Scientist: The target is an acyl carrier protein from Hyalangium.

Target sequence: MHRLEPAPRRGPALDRDELVAWMQDAIREIRLDLSREQVEEEASLVHDLGFDSLALEGLMARVKARFPSVDLTPWYMRAAQHGQDSLATLVDFLLQMDARNPPREGDET

Starting minibinder: SKRIRAIEFLKHIIEIIEKEIEEKIKEAEEEEDDEEIIEEIRQLEEAIDFFRREIRELIREIIEELQ

Computed backbone of the complex, before any changes:
Amino acid sequence: MHRLEPAPRRGPALDRDELVAWMQDAIREIRLDLSREQVEEEASLVHDLGFDSLALEGLMARVKARFPSVDLTPWYMRAAQHGQDSLATLVDFLLQMDARNPPREGDET
Amino acid sequence: SKRIRAIEFLKHIIEIIEKEIEEKIKEAEEEEDDEEIIEEIRQLEEAIDFFRREIRELIREIIEELQ
């Protein structure tokens, strides 16, 4: 049985600017003491923004709630090995994962 | 240094995964069909083992630079 499906998407399913803004909001909701100016794209979560394990867990829980199938292990390794644990690298990782495995309309995972 | 920063980051990641394992163990105790949860726990333990090995290698590299 074959249902009518929308045409395959040609570009990224996500808007990077929207994802950055969403992530910045999530970070500030977890760390209410941070100003908008402090939550820059390239700021290190751990070393510049002072994220401890609890704060990082909260952020990752929000990421997993929005991207339920995402495997964060490759990002953890990239961030540690390259010293790039910023929201920019996390956003770019999520965009990269979405482009490789675009959401399928009507599927359950 | 870069190695010390990497170790700090990986310690945070290990703590997060350890909490996930604890929660899944409690979930498995409450479920009659726990095979999938047990496999998820095993995969998380493998990730922790991997990250602990990375930390040990980073420490070894720091020690080698002191010689």
């Amino acid at each position: 049985m074959h249902r009518l499906e929308p045409a395959p998407r040609r570009g990224p399913a996500l808007d990077r600017d929207e994802l950055v803004a969403w992530m910045q909001d999530a970070i500030r909701e977890i760390r209410l003491d941070l100003s908008r100016e402090q939550v820059e794209e390239e700021a290190s979560l751990v070393h510049d923004l002072g994220f401890d394990s609890l704060a990082l867990e909260g952020l990752m829980a929000r990421v997993k709630a929005r991207f339920p199938s995402v495997d964060l292990t490759p990002w953890y390794m990239r961030a540690a090995q390259h010293g790039q644990d910023s929201l920019a690298t996390l956003v770019d990782f999520l965009l990269q994962m979405d482009a490789r495995n675009p959401p399928r309309e009507g599927d359950e995972t | 240094s870069k190695r010390i920063r990497a170790i700090e980051f990986l310690k945070h990641i290990i703590e997060i995964i350890e909490k996930e394992i604890e929660e899944k163990i409690k979930e498995a105790e409450e479920e009659e069909d726990d095979e999938e949860i047990i496999e998820e726990i095993r995969q998380l333990e493998e990730a922790i083992d991997f990250f602990r090995r990375e930390i040990r290698e980073l420490i070894r590299e720091i020690i080698e630079e002191l010689q």

Colleague: All the structures here are computed, and every effect on binding is inferred from those models rather than measured.

Scientist: What happens when the binder takes Phe9 to Trp, Phe51 to Gln and Glu54 to Ala?

Colleague: That mutant underperforms in silico, so the starting design remains the current lead. Originally, Phe9 nestles among the target's Trp75, Tyr76, Ala79, Ala80 and Asp85, Phe51 lies against its Thr73, Tyr76 and Met77, and Glu54 also meets Met77. The mutant cannot be placed reliably on the target, so its contacts are unknown and no single replacement can be blamed.

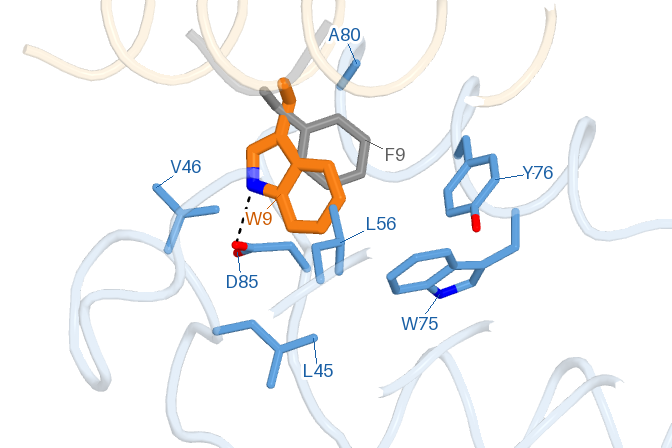
Binder Phe9 to Trp near target Val46, Trp75, Tyr76 and Ala80, with the old side chain gray, the new one orange and target residues blue. The close-ups each come from a single predicted structure, whose polar contacts are dashed; the text goes by what most predictions agree on, which may be fewer bonds.

Scientist: And Glu8 to Thr with Glu23 to Arg?

Colleague: Predicted affinity rises, and this becomes the current lead. Glu23 on the binder's first helix sat near the target's Glu57, negative against negative, whereas Arg23 forms a salt bridge with it. Turning repulsion into attraction is the likeliest explanation, though position 8 changes too, giving up target His47 for a light touch on Val46. Binder His12 loses its hydrogen bond to target Ser53 but stays against it.

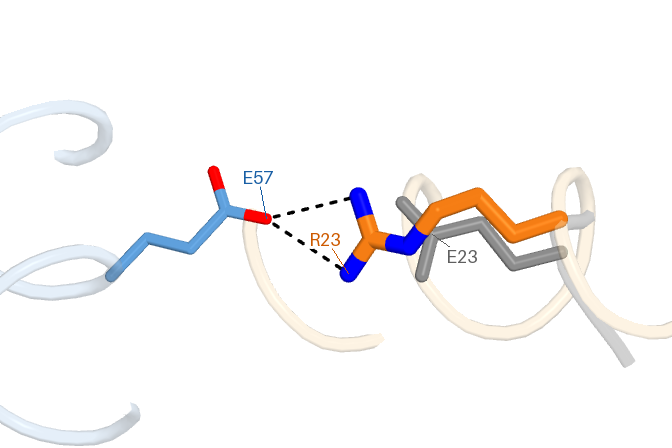
Binder Glu23 to Arg beside target Glu57.

Scientist: Building on that, what about Lys2 to Glu, Ala6 to Lys and Leu10 to Ala?

Colleague: The mutant outperforms the current lead in silico by a wide margin, and all three replacements carry forward. Ala6 met only the target's Ala80. The longer Lys6 reaches its His82 and Gly83 and hydrogen-bonds to the Gln81 backbone at the end of a helix, where exposed carbonyls often welcome a positive group. Position 2 shifts its faint contact from target Gln81 to His82 and Gly83. Ala10 lets go of target Ala80, which binder Phe51 now meets, while binder Phe50 gains target Gln81. Both added reach and a closer fit may contribute.

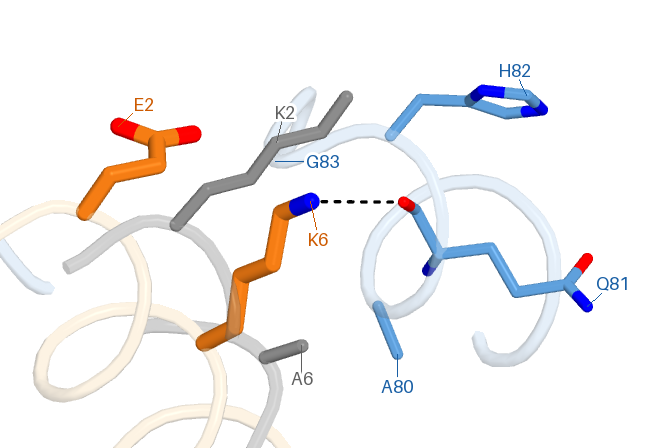
Binder Ala6 to Lys and Lys2 to Glu near target Ala80, Gln81, His82 and Gly83.

Scientist: How does Glu2 to Gln with Ile13 to Leu fare?

Colleague: Predicted affinity falls sharply, and both are dropped. Leu13 rests on the target's Tyr76 just as Ile13 did, Gln2 still grazes its His82, and binder Lys6 loses target Gly83. Leucine's different branching might fit less well, but these small contact changes do not explain so large a loss.

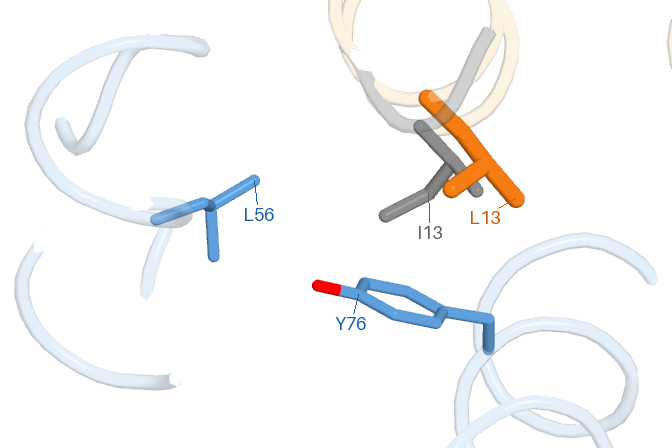
Binder Ile13 to Leu beside target Leu56 and Tyr76.

Scientist: Suppose we take Ile17 to Leu, Phe51 to Leu and Glu54 to Leu.

Colleague: That combination is predicted to improve binding and becomes the current lead. Leu17 reaches the target's Tyr76, where Ile17 had no lasting contact. On the second helix, Leu51 gives up the phenylalanine's contacts with target Tyr76 and Met77 and only brushes Ala80. Leu54 settles against that alanine, plausibly a better partner for a nonpolar side chain than for Glu54, which only skimmed target Gln81. Binder Glu20 also regains the salt bridge to target Lys64 seen in the starting design.

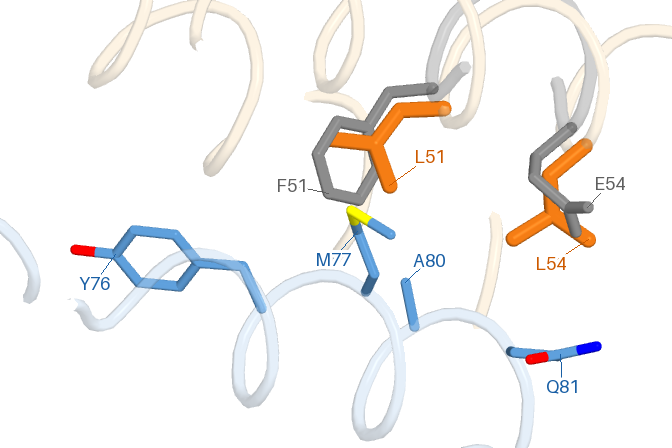
Binder Phe51 to Leu and Glu54 to Leu near target Tyr76, Met77, Ala80 and Gln81.

Scientist: What if Arg5 to Tyr is paired with Leu51 to Phe?

Colleague: Predicted affinity is essentially unchanged, so the current lead stays. Tyr5 keeps the arginine's contact with target His47 and adds a hydrogen bond. Phe51 recovers target Tyr76 and Met77, and binder Phe9 picks up Tyr76 too. Extra contacts need not add up to a predicted gain.

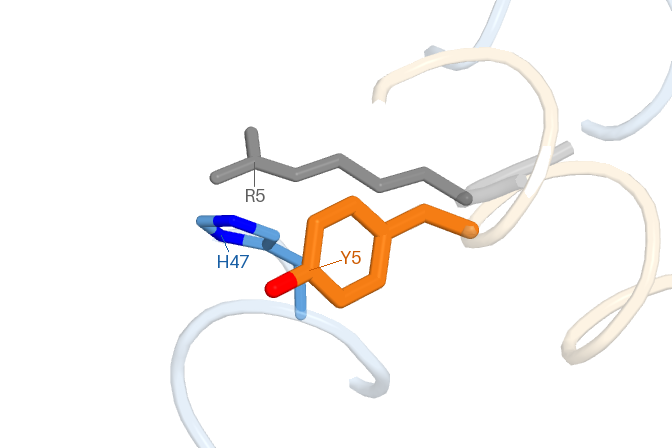
Binder Arg5 to Tyr beside target His47.

Scientist: How about Phe9 to Gln, His12 to Ile and Lys19 to Asp?

Colleague: It underperforms in silico and is set aside. Gln9 hydrogen-bonds to the target's Asp85 and meets Gly83, but abandons the largely nonpolar pocket of Val46, Trp75, Ala79 and Ala80. Ile12 keeps target Val46 and Ser53 while losing Asp52 and Leu56. Asp19 turns a salt bridge with target Glu57 into a meeting of like charges. Any of these could hurt, and new contacts elsewhere do not compensate.

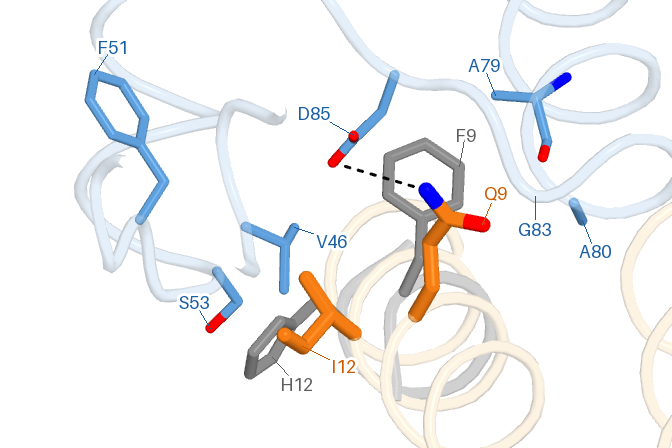
Binder Phe9 to Gln and His12 to Ile near target Val46, Ser53, Ala80, Gly83 and Asp85.

Scientist: What comes of Lys6 to Leu, Glu15 to Asp and Phe50 to His?

Colleague: They are predicted to impair binding severely, and none is kept. Leu6 cannot make the lysine's hydrogen bond to the target's Gln81 backbone, and only skims Ala80, His82 and Gly83. Asp15 preserves the glutamate's hydrogen bond to target Ser53. His50 stays on target Met77 and trades the phenylalanine's packing against Gln81 for a hydrogen bond. Position 6 shows the clearest loss of contact, though His50 may share responsibility.

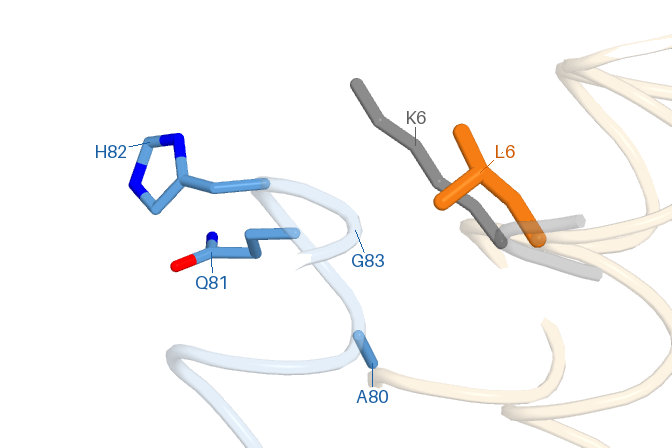
Binder Lys6 to Leu near target Ala80, Gln81, His82 and Gly83.

Scientist: And Arg5 to Ala, Phe50 to His and Leu54 to Lys?

Colleague: Predicted affinity falls steeply, leaving the current lead in place. Ala5 still meets the target's His47, His50 keeps its Met77 but loses Gln81, and Lys54 moves from its Ala80 to Gln81. Binder Lys6, though unchanged, loses its backbone hydrogen bond. Together these may loosen the hold on that end of the target helix.

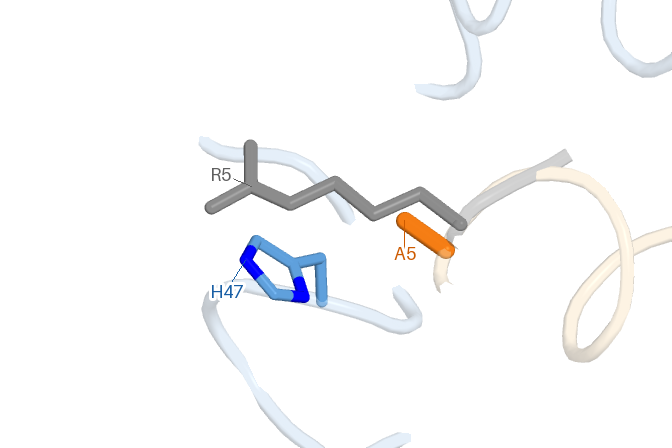
Binder Arg5 to Ala beside target His47.

Scientist: What do Phe9 to Tyr and Phe50 to Val do?

Colleague: The pair is predicted to impair binding and is not kept. Tyr9 retains most of the pocket and hydrogen-bonds to the target's Tyr76 backbone, but loses Trp75. Val50 holds target Met77 without reaching Gln81. Accommodating the hydroxyl may shift the ring unfavorably, although the valine's effect cannot be separated out.

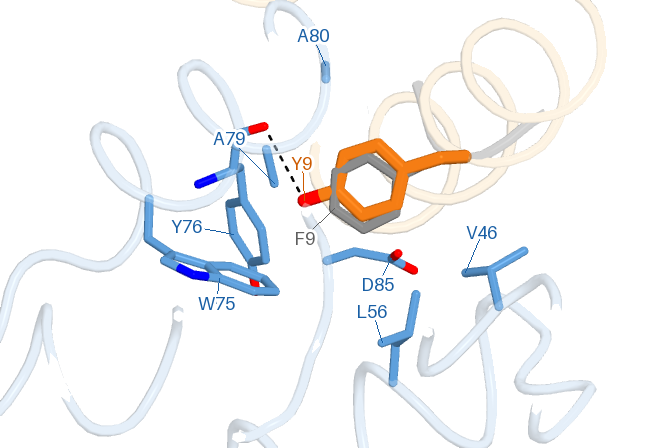
Binder Phe9 to Tyr among target Val46, Trp75, Tyr76, Ala79, Ala80 and Asp85.

Scientist: Take Phe9 to His, Glu20 to Arg and Phe50 to Leu.

Colleague: This mutant heavily underperforms in silico and is discarded. No dependable bound arrangement emerges, so only the old contacts can guide us. Histidine is more polar than the phenylalanine that filled the pocket, and arginine puts a positive charge where Glu20 paired with the target's Lys64. Phe50's contacts with target Met77 and Gln81 may suffer as well.

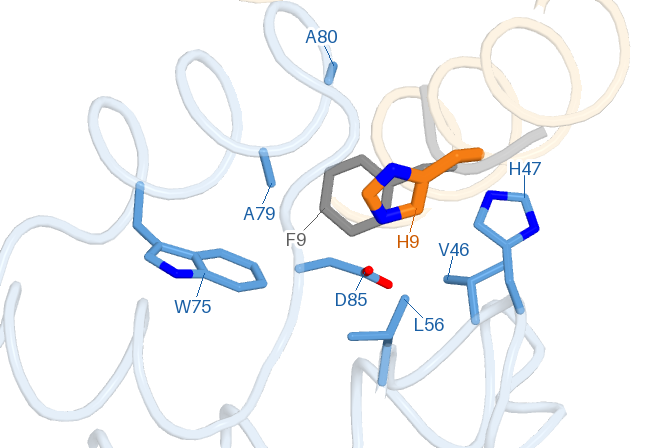
Binder Phe9 to His near target Val46, Trp75, Ala79, Ala80 and Asp85.

Scientist: What about Phe9 to Trp, Glu15 to Lys and Leu44 to Pro?

Colleague: Predicted affinity falls a long way, so the current lead holds. Trp9 keeps the pocket contacts and adds the target's Leu56 and Tyr76, including a backbone hydrogen bond to the latter. Lys15 stays against target Ser53 without the hydrogen bond. Leu44 only grazed target Thr73 and Pro44 loses that, but more importantly, proline tends to disrupt helices and here lies within the binder's second. That could outweigh anything the larger ring offers.

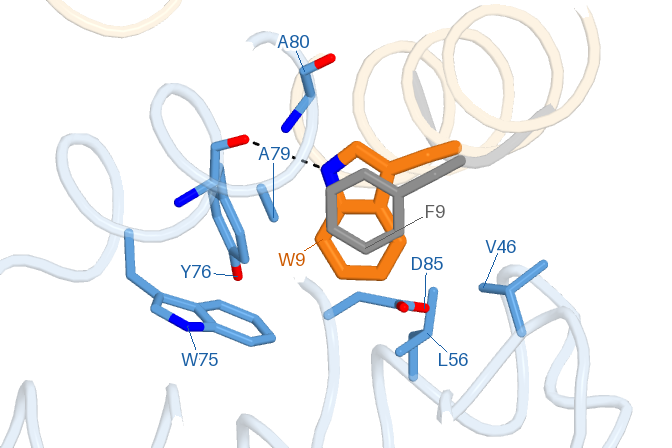
Binder Phe9 to Trp among target Val46, Leu56, Trp75, Tyr76, Ala80 and Asp85.

Scientist: How do Glu15 to Asp, Phe50 to Gln and Gln67 to Asn compare?

Colleague: They are level with the current lead in silico and do not displace it. Asp15 maintains the hydrogen bond to target Ser53, and the binder's terminal residue stays off the interface. Gln50 keeps target Met77 but loses Gln81, while binder Leu51 gains Met77. Position 50 apparently does not need a ring.

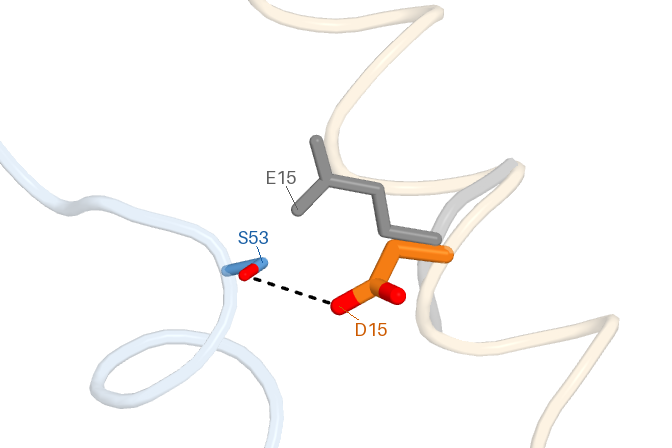
Binder Glu15 to Asp beside target Ser53.

Scientist: And with Glu2 to Lys, Glu15 to Asp and Phe50 to Glu?

Colleague: Predicted affinity hardly moves, and the current lead stands. Lys2 loses a faint contact with target His82, Asp15 again bonds to target Ser53, and Glu50 lies against target Met77 alone. This tolerance at positions 2 and 15 makes Leu13, and Leu6 or His50, the likelier sources of the earlier losses.

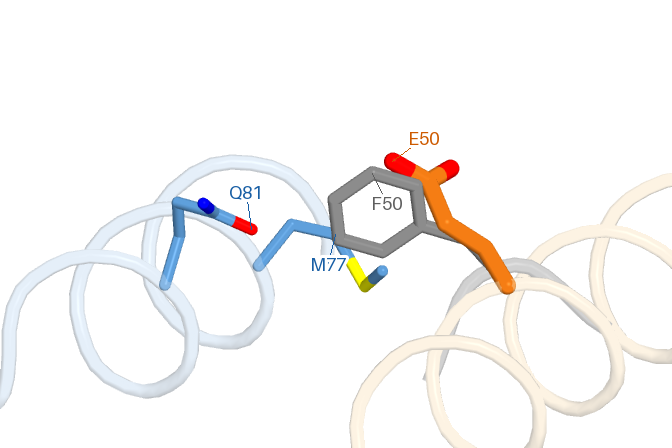
Binder Phe50 to Glu near target Met77 and Gln81.

Scientist: What does Asp49 to Glu with Phe50 to Glu give?

Colleague: Again there is no appreciable change in predicted binding, and neither is adopted. Position 49 stays clear of the target either way. Glu50 keeps target Met77 and loses Gln81, with binder Leu51 also meeting Met77. The contacts do not explain why glutamate and glutamine are tolerated here when mutants with histidine, valine or leucine do worse, so the accompanying replacements may be responsible.

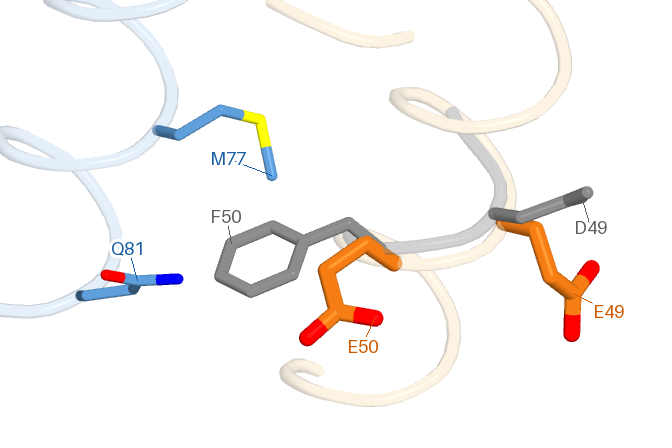
Binder Phe50 to Glu and Asp49 to Glu, with target Met77 and Gln81.

Scientist: Consider Arg5 to Thr, Lys6 to Met and Glu15 to Lys.

Colleague: That mutant roughly matches the current lead in silico, which stays as it is. Thr5 keeps the target's His47 and adds Val46, which binder His12 loses. Met6 retains only target Gly83, without the backbone hydrogen bond, and Lys15 touches target Ser53 without bonding to it. Neither hydrogen bond seems indispensable, then, and a long, unbranched side chain may be what matters at position 6.

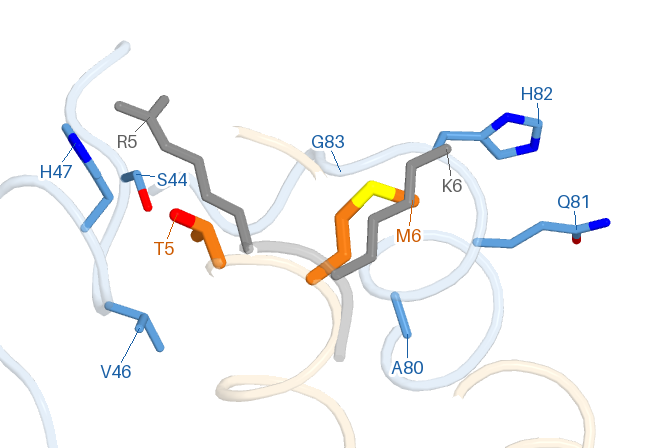
Binder Lys6 to Met and Arg5 to Thr near target Val46, His47, Gln81, His82 and Gly83.

Scientist: What happens with Lys6 to Ala and His12 to Lys?

Colleague: These are predicted to impair binding greatly and are dropped. Ala6 loses the target's Gln81, His82 and Gly83, and merely brushes Ala80. Lys12 keeps target Val46, Asp52 and Leu56 but loses Ser53. The shortened reach at position 6 probably costs something, and a flexible lysine may fill the histidine's place poorly.

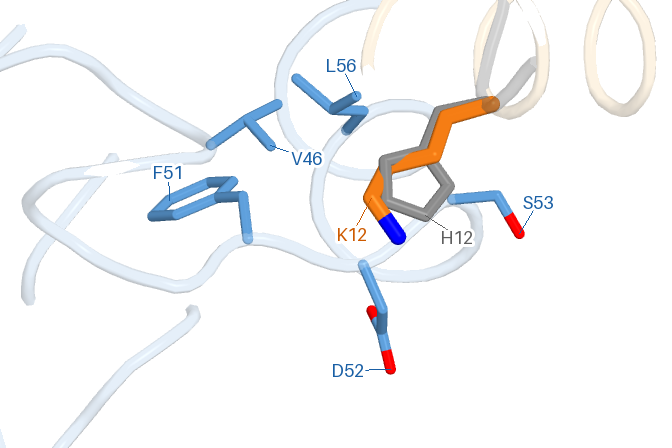
Binder His12 to Lys among target Val46, Asp52, Ser53 and Leu56.

Scientist: Which design is best overall?

Colleague: The current lead, which far outperforms the start in silico and has a confidently modelled interface. It carries Lys2 to Glu, Ala6 to Lys, Glu8 to Thr, Leu10 to Ala, Ile17 to Leu, Glu23 to Arg, Phe51 to Leu and Glu54 to Leu.

Its sequence is: SERIRKITFAKHIIEILEKEIERKIKEAEEEEDDEEIIEEIRQLEEAIDFLRRLIRELIREIIEELQ

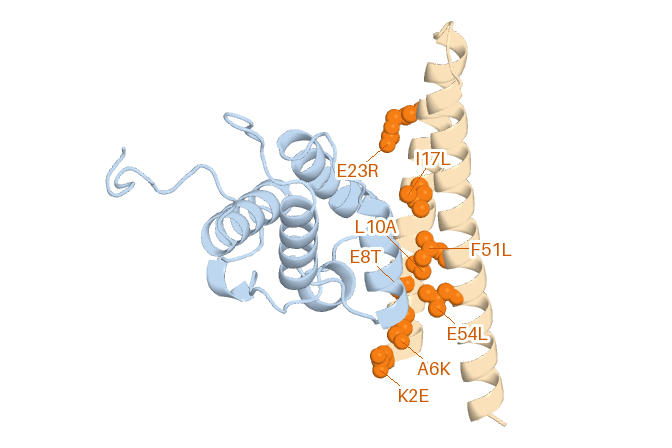
The whole final complex, with the target pale blue, the binder pale orange and side chains that differ from the start as orange spheres.

Scientist: So what does this target want from a binder?

Colleague: The predictions favor a nonpolar center flanked by matched charges, though replacements always came in groups, so individual roles are inferred. The center is binder Phe9 in the target's Val46, Trp75, Ala79 and Ala80 pocket, with Ile13 and Leu17 on target Tyr76, Leu54 on target Ala80, and His12 spanning target Val46, Asp52, Ser53 and Leu56. Binder position 6 favors a long side chain, lysine or methionine, reaching target Gly83. Positive residues at binder 19 and 23 suit the target's Glu57, and a negative one at 20 suits its Lys64.

Binder positions 2, 5, 15, 50 and 51 allow some variety. The predictions argue against replacing Phe9, His12 or Ile13, shortening position 6, facing target Glu57 or Lys64 with a like charge, putting proline in the second helix, or giving up nonpolar packing for an extra hydrogen bond.